# Substitutions in a nanobody against a YCII-related domain-containing protein

The starting design was a 120-residue nanobody (VHH), modelled with CDR1 and CDR2 against a helix and adjoining loop of a YCII-related domain-containing protein, and CDR3 reaching toward the target's strands.

Target sequence: MKDFLLIFRQPSYDYSTTSAADMQALTKKWQDWVGGIAAQGKLASNGTRLSLDGKVLKAGGVVTDGPFVEIRERLGSFVIVKAENLEEATTLAHGCPALDADGSVEIRPIIG

Starting nanobody: EVQLVESGGRLVRTGGSLRLSCAASGLTFSKYYFSWFRQAPGKEREVVADISPDGGSTWHADFVKGRFTISRDNAKNTVYLQMNSLKPEDTAVYYCARFEPGPLPSYDHWGQGTQVTVSS

In silico complex, binder last:
């Protein structure tokens, strides 16, 4: 078993127009998806949400507010899963709710 | 530092009413969804109600529909849960939580809870 980082990115979206019922349904969808990985014994870390607040420091002491914005899909969160190889880790990532929101899941082996 | 503080929990009789408050600080309150959860002894936490940032959309779990009403006052940075027609099954610690939407949505800040006890 090796550890793989699953990195979730989505475009910015104004959730102020989303109903509370739809937000509850989205939350359930994510909980069920992560819970499915955990039920297989393959969830190494529940992951961490990242705030939309942030800073980017670049060479020359340049600091910009917010997350890195040069990509349409912003880094939003991650989990760590256990798998035998990259192919299995990719199979675990299928059905991720980020894919339904014009987002992506990047799967990276953790070296260590 | 984000802090959520619940208050208003107490002992009430079956059929009674109670209003819980959740005072929030250290945040731009009007940007966030908030939820009430409850946890009875020996049971998992369960979501009771949600409210959108502007208060214009609410959701209530079926087991409280028609009896509980979530609301908010953005000028006072406070979320409320009005509980009517209380039953012994409503006995629980009630928690306020901030909801963070987006990928892997989560409840990233919780209050310490307020105890509601409903007697026969």
């Amino acid at each position: 078993m090796k550890d793989f980082l699953l990195i979730f990115r989505q475009p910015s979206y104004d959730y102020s127009t989303t109903s509370a019922a739809d937000m509850q349904a989205l939350t359930k969808k994510w909980q069920d998806w992560v819970g499915g990985i955990a039920a297989q014994g393959k969830l190494a870390s529940n992951g961490t949400r990242l705030s939309l607040d942030g800073k980017v420091l670049k060479a020359g002491g340049v600091v910009t507010d917010g997350p890195f914005v040069e990509i349409r899909e912003r880094l939003g969160s991650f989990v760590i899963v256990k798998a035998e190889n990259l192919e299995e880790a990719t199979t675990l990532a299928h059905g991720c709710p980020a894919l339904d929101a014009d987002g992506s899941v990047e799967i990276r082996p953790i070296i260590g | 530092e984000v802090q959520l503080v619940e208050s208003g929990g107490r002992l009430v009789r079956t059929g009674g009413s109670l209003r819980l408050s959740c005072a929030a600080s250290g945040l731009t309150f009007s940007k966030y969804y908030f939820s009430w959860f409850r946890q009875a002894p020996g049971k998992e936490r369960e979501v009771v109600a949600d409210i959108s940032p502007d208060g214009g959309s609410t959701w209530h779990a079926d087991f409280v529909k028609g009896r509980f009403t979530i609301s908010r006052d953005n000028a006072k940075n406070t979320v409320y849960l009005q509980m009517n027609s209380l039953k012994p099954e409503d006995t629980a610690v009630y928690y306020c939580a901030r909801f963070e939407p987006g990928p892997l949505p989560s409840y990233d800040h919780w209050g310490q809870g307020t105890q509601v006890t409903v007697s026969s």

All structures and outcomes here came from computation, and none was checked at the bench. Numbering is sequential along each chain and follows no antibody scheme.

In the nanobody, Tyr33 and Ser57 hydrogen-bonded to the target's backbone, while Trp59 lay against target Ala20, Ala21 and Gln24. CDR3 gathered around target Trp30 and Arg49. Every substitution was made in the nanobody, on the best design so far, called the baseline.

## The CDR3 tip and target Trp30

The first variant, p.Pro105Ile, replaced a CDR3 proline resting on target Thr27 and Trp30. Predicted affinity fell sharply, and no reliable pose emerged. The proline ring may have been needed to shape the loop.

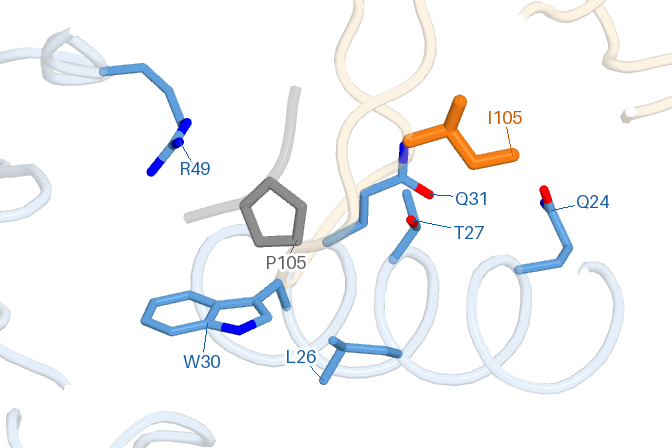
p.Pro105Ile is overlaid on the earlier pose, with the old side chain gray, the new one orange, and target residues including Thr27 and Trp30 blue. Only one of the repeated predictions is pictured each time, with dashes for its possible hydrogen bonds; only those that persist from model to model count as bonds in the text.

Next came p.Asp54Asn, p.Pro101Gly and p.Leu104Phe. Asp54 in CDR2 had no stable contact, Pro101 touched target Tyr15, Met23 and Arg49, and Leu104 met target Trp30, Ser77 and Val79. The variant scored far below the baseline and could not be placed with confidence. Glycine perhaps loosened CDR3, though its effect was not isolated.

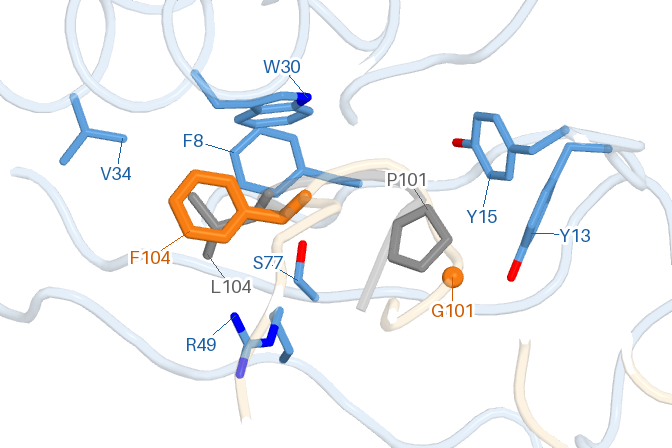
p.Leu104Phe and p.Pro101Gly are shown with target Tyr15, Trp30, Arg49 and Ser77.

Another variant combined p.Phe99Val, p.Pro103Val and p.Leu104Asn, all in CDR3. Phe99 had touched target Met23 and Thr27. Pro103, beside the leucine, had contacted target Phe8, Gln10, Trp30 and Gly76, its backbone bonding to target Arg49 and Ser77. Predicted affinity rose, and all three substitutions entered the baseline.

Val99 retained target Met23, and Val103 kept much of the proline's packing and its bond to target Arg49. Asn104 lay on target Trp30 and hydrogen-bonded to target Ser77 and, through its backbone, to target Arg49. Nanobody Asp50 also gained a bond to target Gln24. A small amide plausibly suited the partly polar site, but the gain belonged to the set.

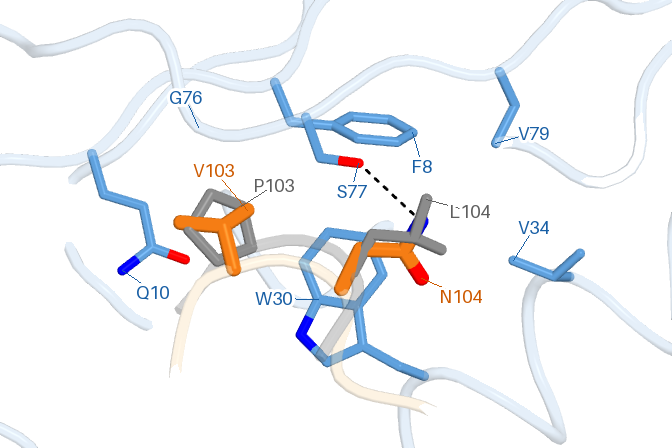
p.Pro103Val and p.Leu104Asn are shown with target Phe8, Gln10, Trp30 and Ser77.

The combination p.Ser52Tyr, p.Asn104Tyr and p.Pro105Ile altered a CDR2 serine that grazed target Thr18 and Ala20, the new asparagine, and the proline now against target Leu26, Thr27 and Trp30. It was predicted to be severely damaging. No dependable pose remained to show which larger side chain was responsible.

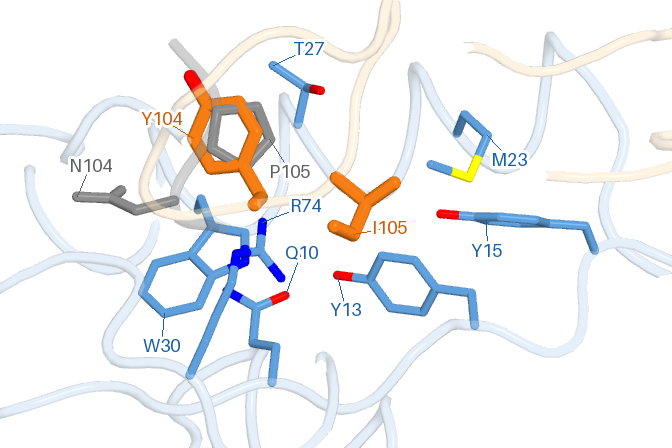
p.Asn104Tyr and p.Pro105Ile appear with target Tyr15, Met23, Thr27 and Trp30.

On its own, p.Asn104Leu restored leucine in place of the amide bonded to target Ser77. Predicted affinity fell steeply, leaving the pose uncertain. Leucine had fitted the starting design, so the preference here probably depended on the accompanying changes at nanobody positions 99 and 103.

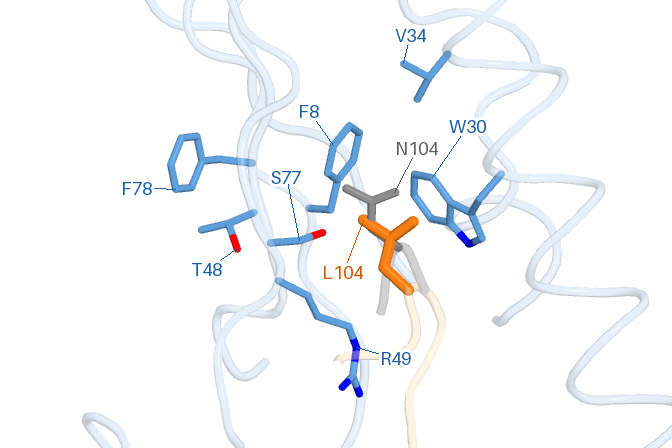
p.Asn104Leu is shown with target Phe8, Trp30, Arg49 and Ser77.

## CDR3 along target Arg49, and the neighbouring loops

The substitutions p.Ser57Met, p.Gly102Ile and p.Pro105Trp came together. Ser57 in CDR2 had touched target Ser19 and bonded to the backbone of target Ala20, Gly102 had skimmed target Tyr15, Leu26 and Arg49, and Pro105 had sat on the helix. The set was predicted to weaken binding greatly and gave no credible pose. Replacing both glycine and proline may have distorted the CDR3 turn.

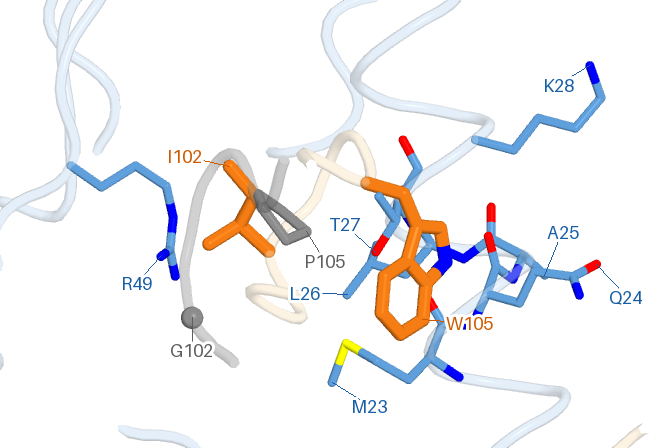
p.Pro105Trp and p.Gly102Ile are overlaid on the earlier pose near target Leu26, Thr27 and Arg49.

With p.Glu100Asp, a CDR3 residue whose backbone bonded to target Arg49 was shortened. The change was predicted to be tolerated, scoring about level with the baseline, and was not kept. Asp100 added packing and a salt bridge to that arginine, but nanobody Pro101 lost its bond there and framework Val47 left target Gln24. These effects may have cancelled.

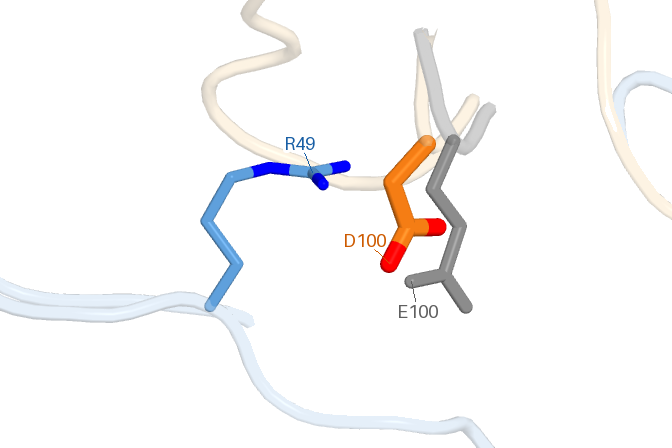
p.Glu100Asp is shown beside target Arg49.

A further CDR3 variant carried p.Asn104Phe, p.Tyr107Trp and p.Asp108Glu. Asn104 had bonded to target Ser77 and Arg49, Tyr107 had leaned on target Thr27 and Gln31, and Asp108 had lacked a consistent partner. It scored far below the baseline. Without a trustworthy pose, contacts could not explain the loss.

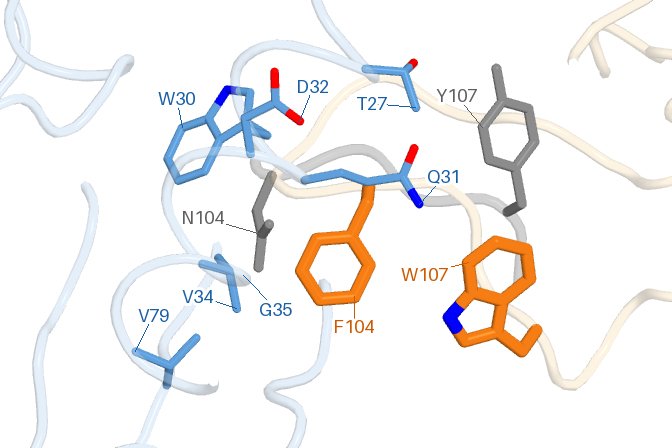
p.Asn104Phe and p.Tyr107Trp are overlaid on the earlier pose near target Thr27, Trp30 and Gln31.

Taken alone, p.Asn104Phe exchanged the same hydrogen-bonding amide for an aromatic ring. Predicted affinity fell. The ring packed widely, reaching target Phe8, Val34 and Val79, but the hydrogen bonds at this position vanished, as did those from the backbone of nanobody Glu100, Pro101 and Val103 to target Arg49. Extra hydrophobic contact apparently could not repay that cost.

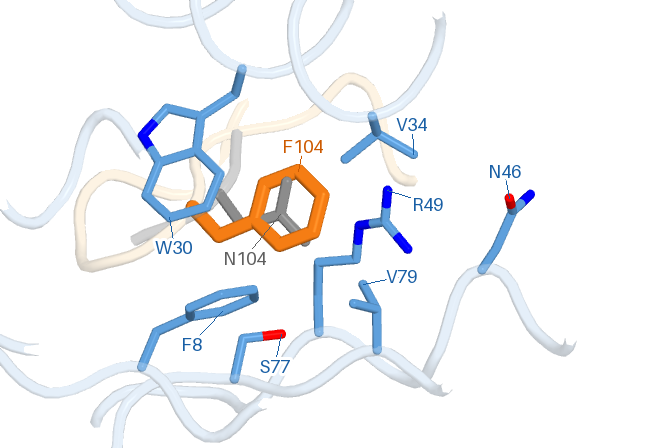
p.Asn104Phe appears among target Phe8, Trp30, Val34, Arg49 and Val79.

## CDR1, CDR2 and CDR3 along the target helix

In CDR1, p.Tyr33Asp replaced a tyrosine that bonded to the backbone of target Tyr15 and Thr18 and lay against target Thr18, Ala20 and Met23. It was predicted to be highly damaging, and the pose became unreliable. Aspartate probably lacked both the reach for those bonds and the ring surface for packing.

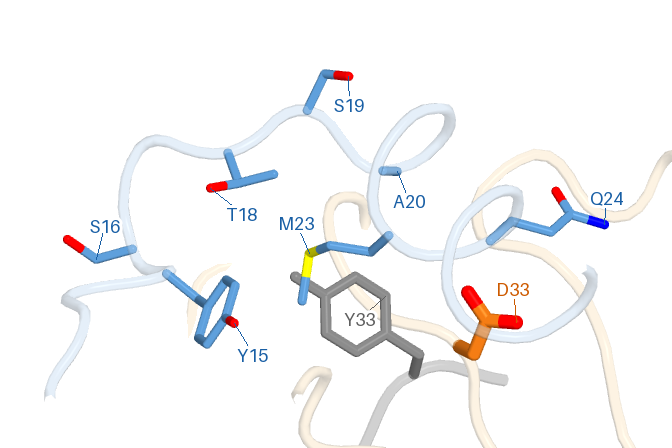
p.Tyr33Asp is shown with target Tyr15, Thr18, Ala20 and Met23.

Together, p.Asp50Pro, p.Ser52Arg and p.Tyr107Phe changed the CDR2 aspartate bonded to target Gln24, the serine near target Thr18 and Ala20, and the tyrosine on target Thr27 and Gln31. A large fall in predicted affinity followed, with no convincing placement. Proline may have disturbed the nanobody's strand, or arginine may have crowded the interface.

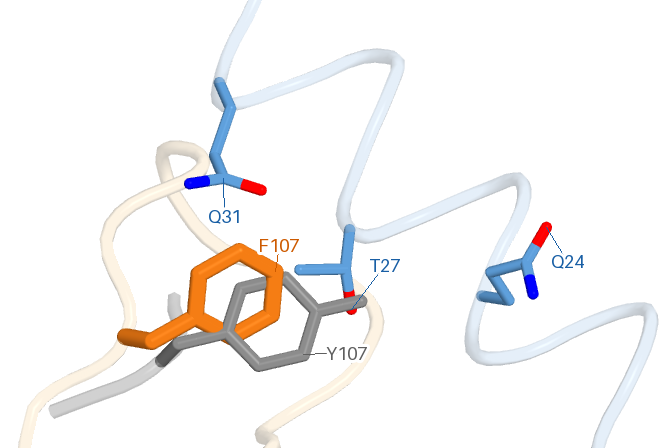
p.Tyr107Phe is overlaid on the earlier pose beside target Gln24, Thr27 and Gln31.

At the CDR3 tip, p.Val103His, p.Asn104Thr and p.Pro105Trp replaced consecutive residues that all touched target Trp30. This variant scored far below the baseline, and its position was unresolved. The tip may no longer have fitted around the tryptophan, although no single substitution could be blamed.

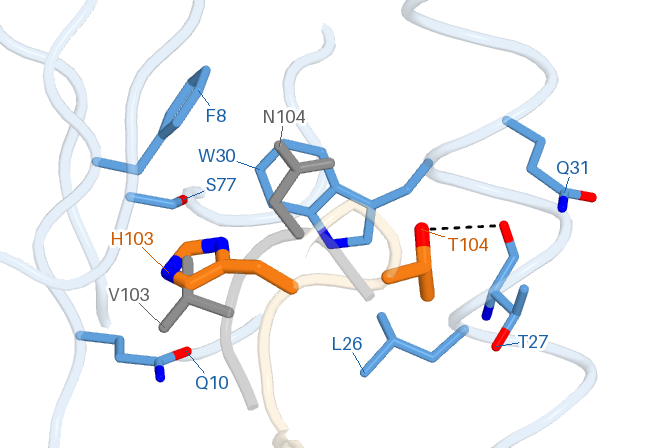
p.Val103His and p.Asn104Thr are shown with target Phe8, Gln10, Trp30 and Ser77.

## The flank at target Gln31 and Asn46

The substitution p.Ser106Arg lengthened a CDR3 residue that had only brushed target Thr27 and Arg49. It was predicted to strengthen binding greatly and joined the baseline. Arg106 packed against target Gln31 and Arg49 and hydrogen-bonded to both the side chain and backbone of target Asn46. The backbone of nanobody Tyr107 gained a bond to target Gln31, while nanobody Val99 lost contact with target Met23. Arginine's length and hydrogen-bond donors likely engaged a loop that serine could scarcely reach.

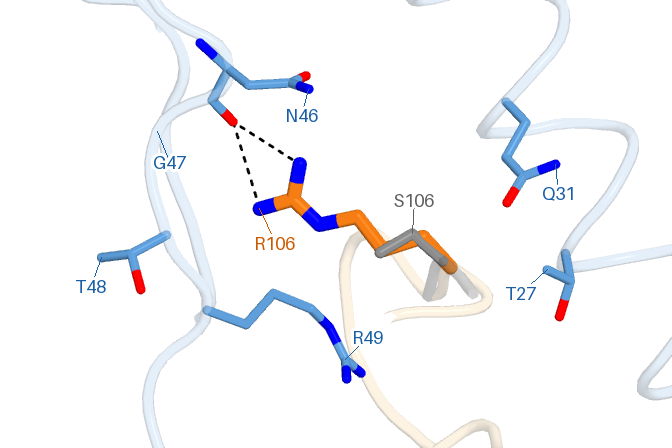
p.Ser106Arg is shown with target Gln31, Asn46 and Arg49.

Beside it, p.Tyr107His put a smaller ring where tyrosine lay on target Thr27 and Gln31. Predicted affinity fell. His107 made only glancing contact, its backbone bond to target Gln31 was gone, and nanobody Asp50 lost its bond to target Gln24. Histidine seemed too small or polar to cover this helix face.

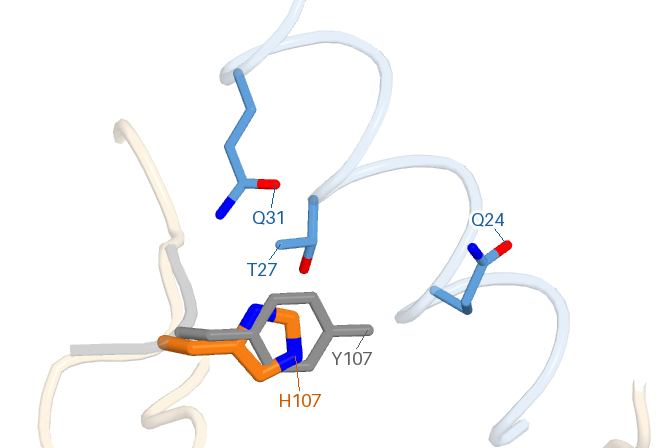
p.Tyr107His appears with target Gln24, Thr27 and Gln31.

Then p.Arg106Leu replaced the arginine spanning target Gln31, Asn46 and Arg49. The variant scored far below the baseline. Leu106 kept only the packing against target Arg49, and hydrogen bonds from elsewhere in the nanobody to target Gln24 and Gln31 disappeared. This suggested that the position needed reach and a polar end, beyond simple bulk.

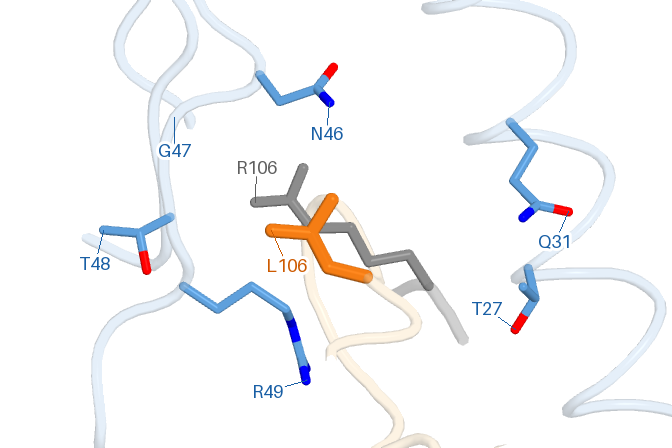
p.Arg106Leu is shown with target Gln31, Asn46 and Arg49.

## CDR2 at target Ala20 and Gln24

In CDR2, p.Asp50Ile, p.Ile51Leu and p.Ser57Ile were combined. Asp50 had bonded to target Gln24, Ile51 had scarcely met target Ala20, and Ser57 had bonded to that alanine's backbone. The set was predicted to weaken binding severely. Both new isoleucines packed against the target without the former hydrogen bonds, and Leu51 made no lasting contact. Nanobody Tyr107 gained a bond to target Gln24 but lost its bond to target Gln31. Trading polar anchors for hydrophobic contact was a plausible cause, though the substitutions were not separated.

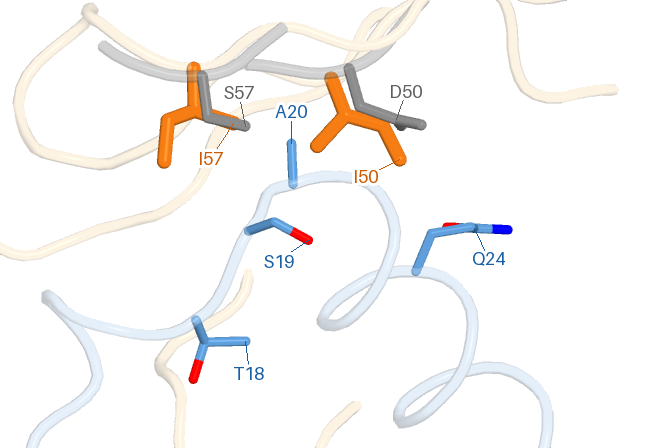
p.Ser57Ile and p.Asp50Ile are shown with target Ser19, Ala20 and Gln24.

## The whole interface

The best design carried p.Phe99Val, p.Pro103Val, p.Leu104Asn and p.Ser106Arg. It scored far above the start, and its interface was predicted with moderate confidence.

Final nanobody: EVQLVESGGRLVRTGGSLRLSCAASGLTFSKYYFSWFRQAPGKEREVVADISPDGGSTWHADFVKGRFTISRDNAKNTVYLQMNSLKPEDTAVYYCARVEPGVNPRYDHWGQGTQVTVSS

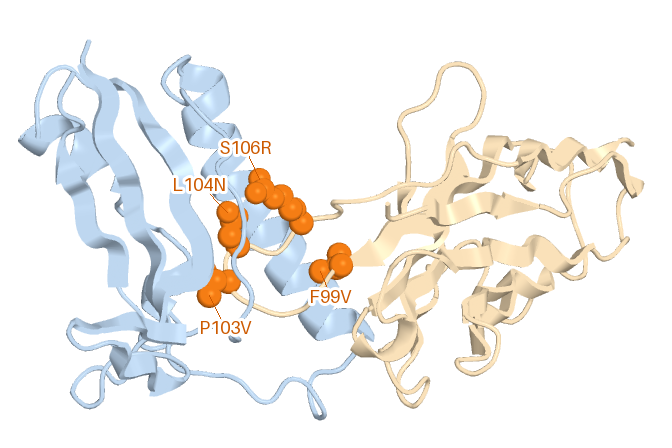
The final complex shows the target in pale blue and the nanobody in pale orange, with side chains that differ from the start as orange spheres.

The predictions favored a CDR3 that packed around target Trp30 while offering its backbone to target Arg49. In the nanobody, that meant a small, hydrogen-bonding Asn104 in the company of Val99 and Val103, and a rigid Pro105. The clearest single gain came from a long hydrogen-bond donor, Arg106, reaching target Asn46. Tyrosine was preferred at nanobody positions 33 and 107, and either acidic residue served at 100. In CDR2, the best design retained polar Asp50 and Ser57 alongside aromatic Trp59, which was never varied.

The predictions disfavored replacing nanobody Pro105, shrinking either tyrosine, or exchanging hydrogen-bonding side chains for hydrophobic ones, even where the exchange added packing.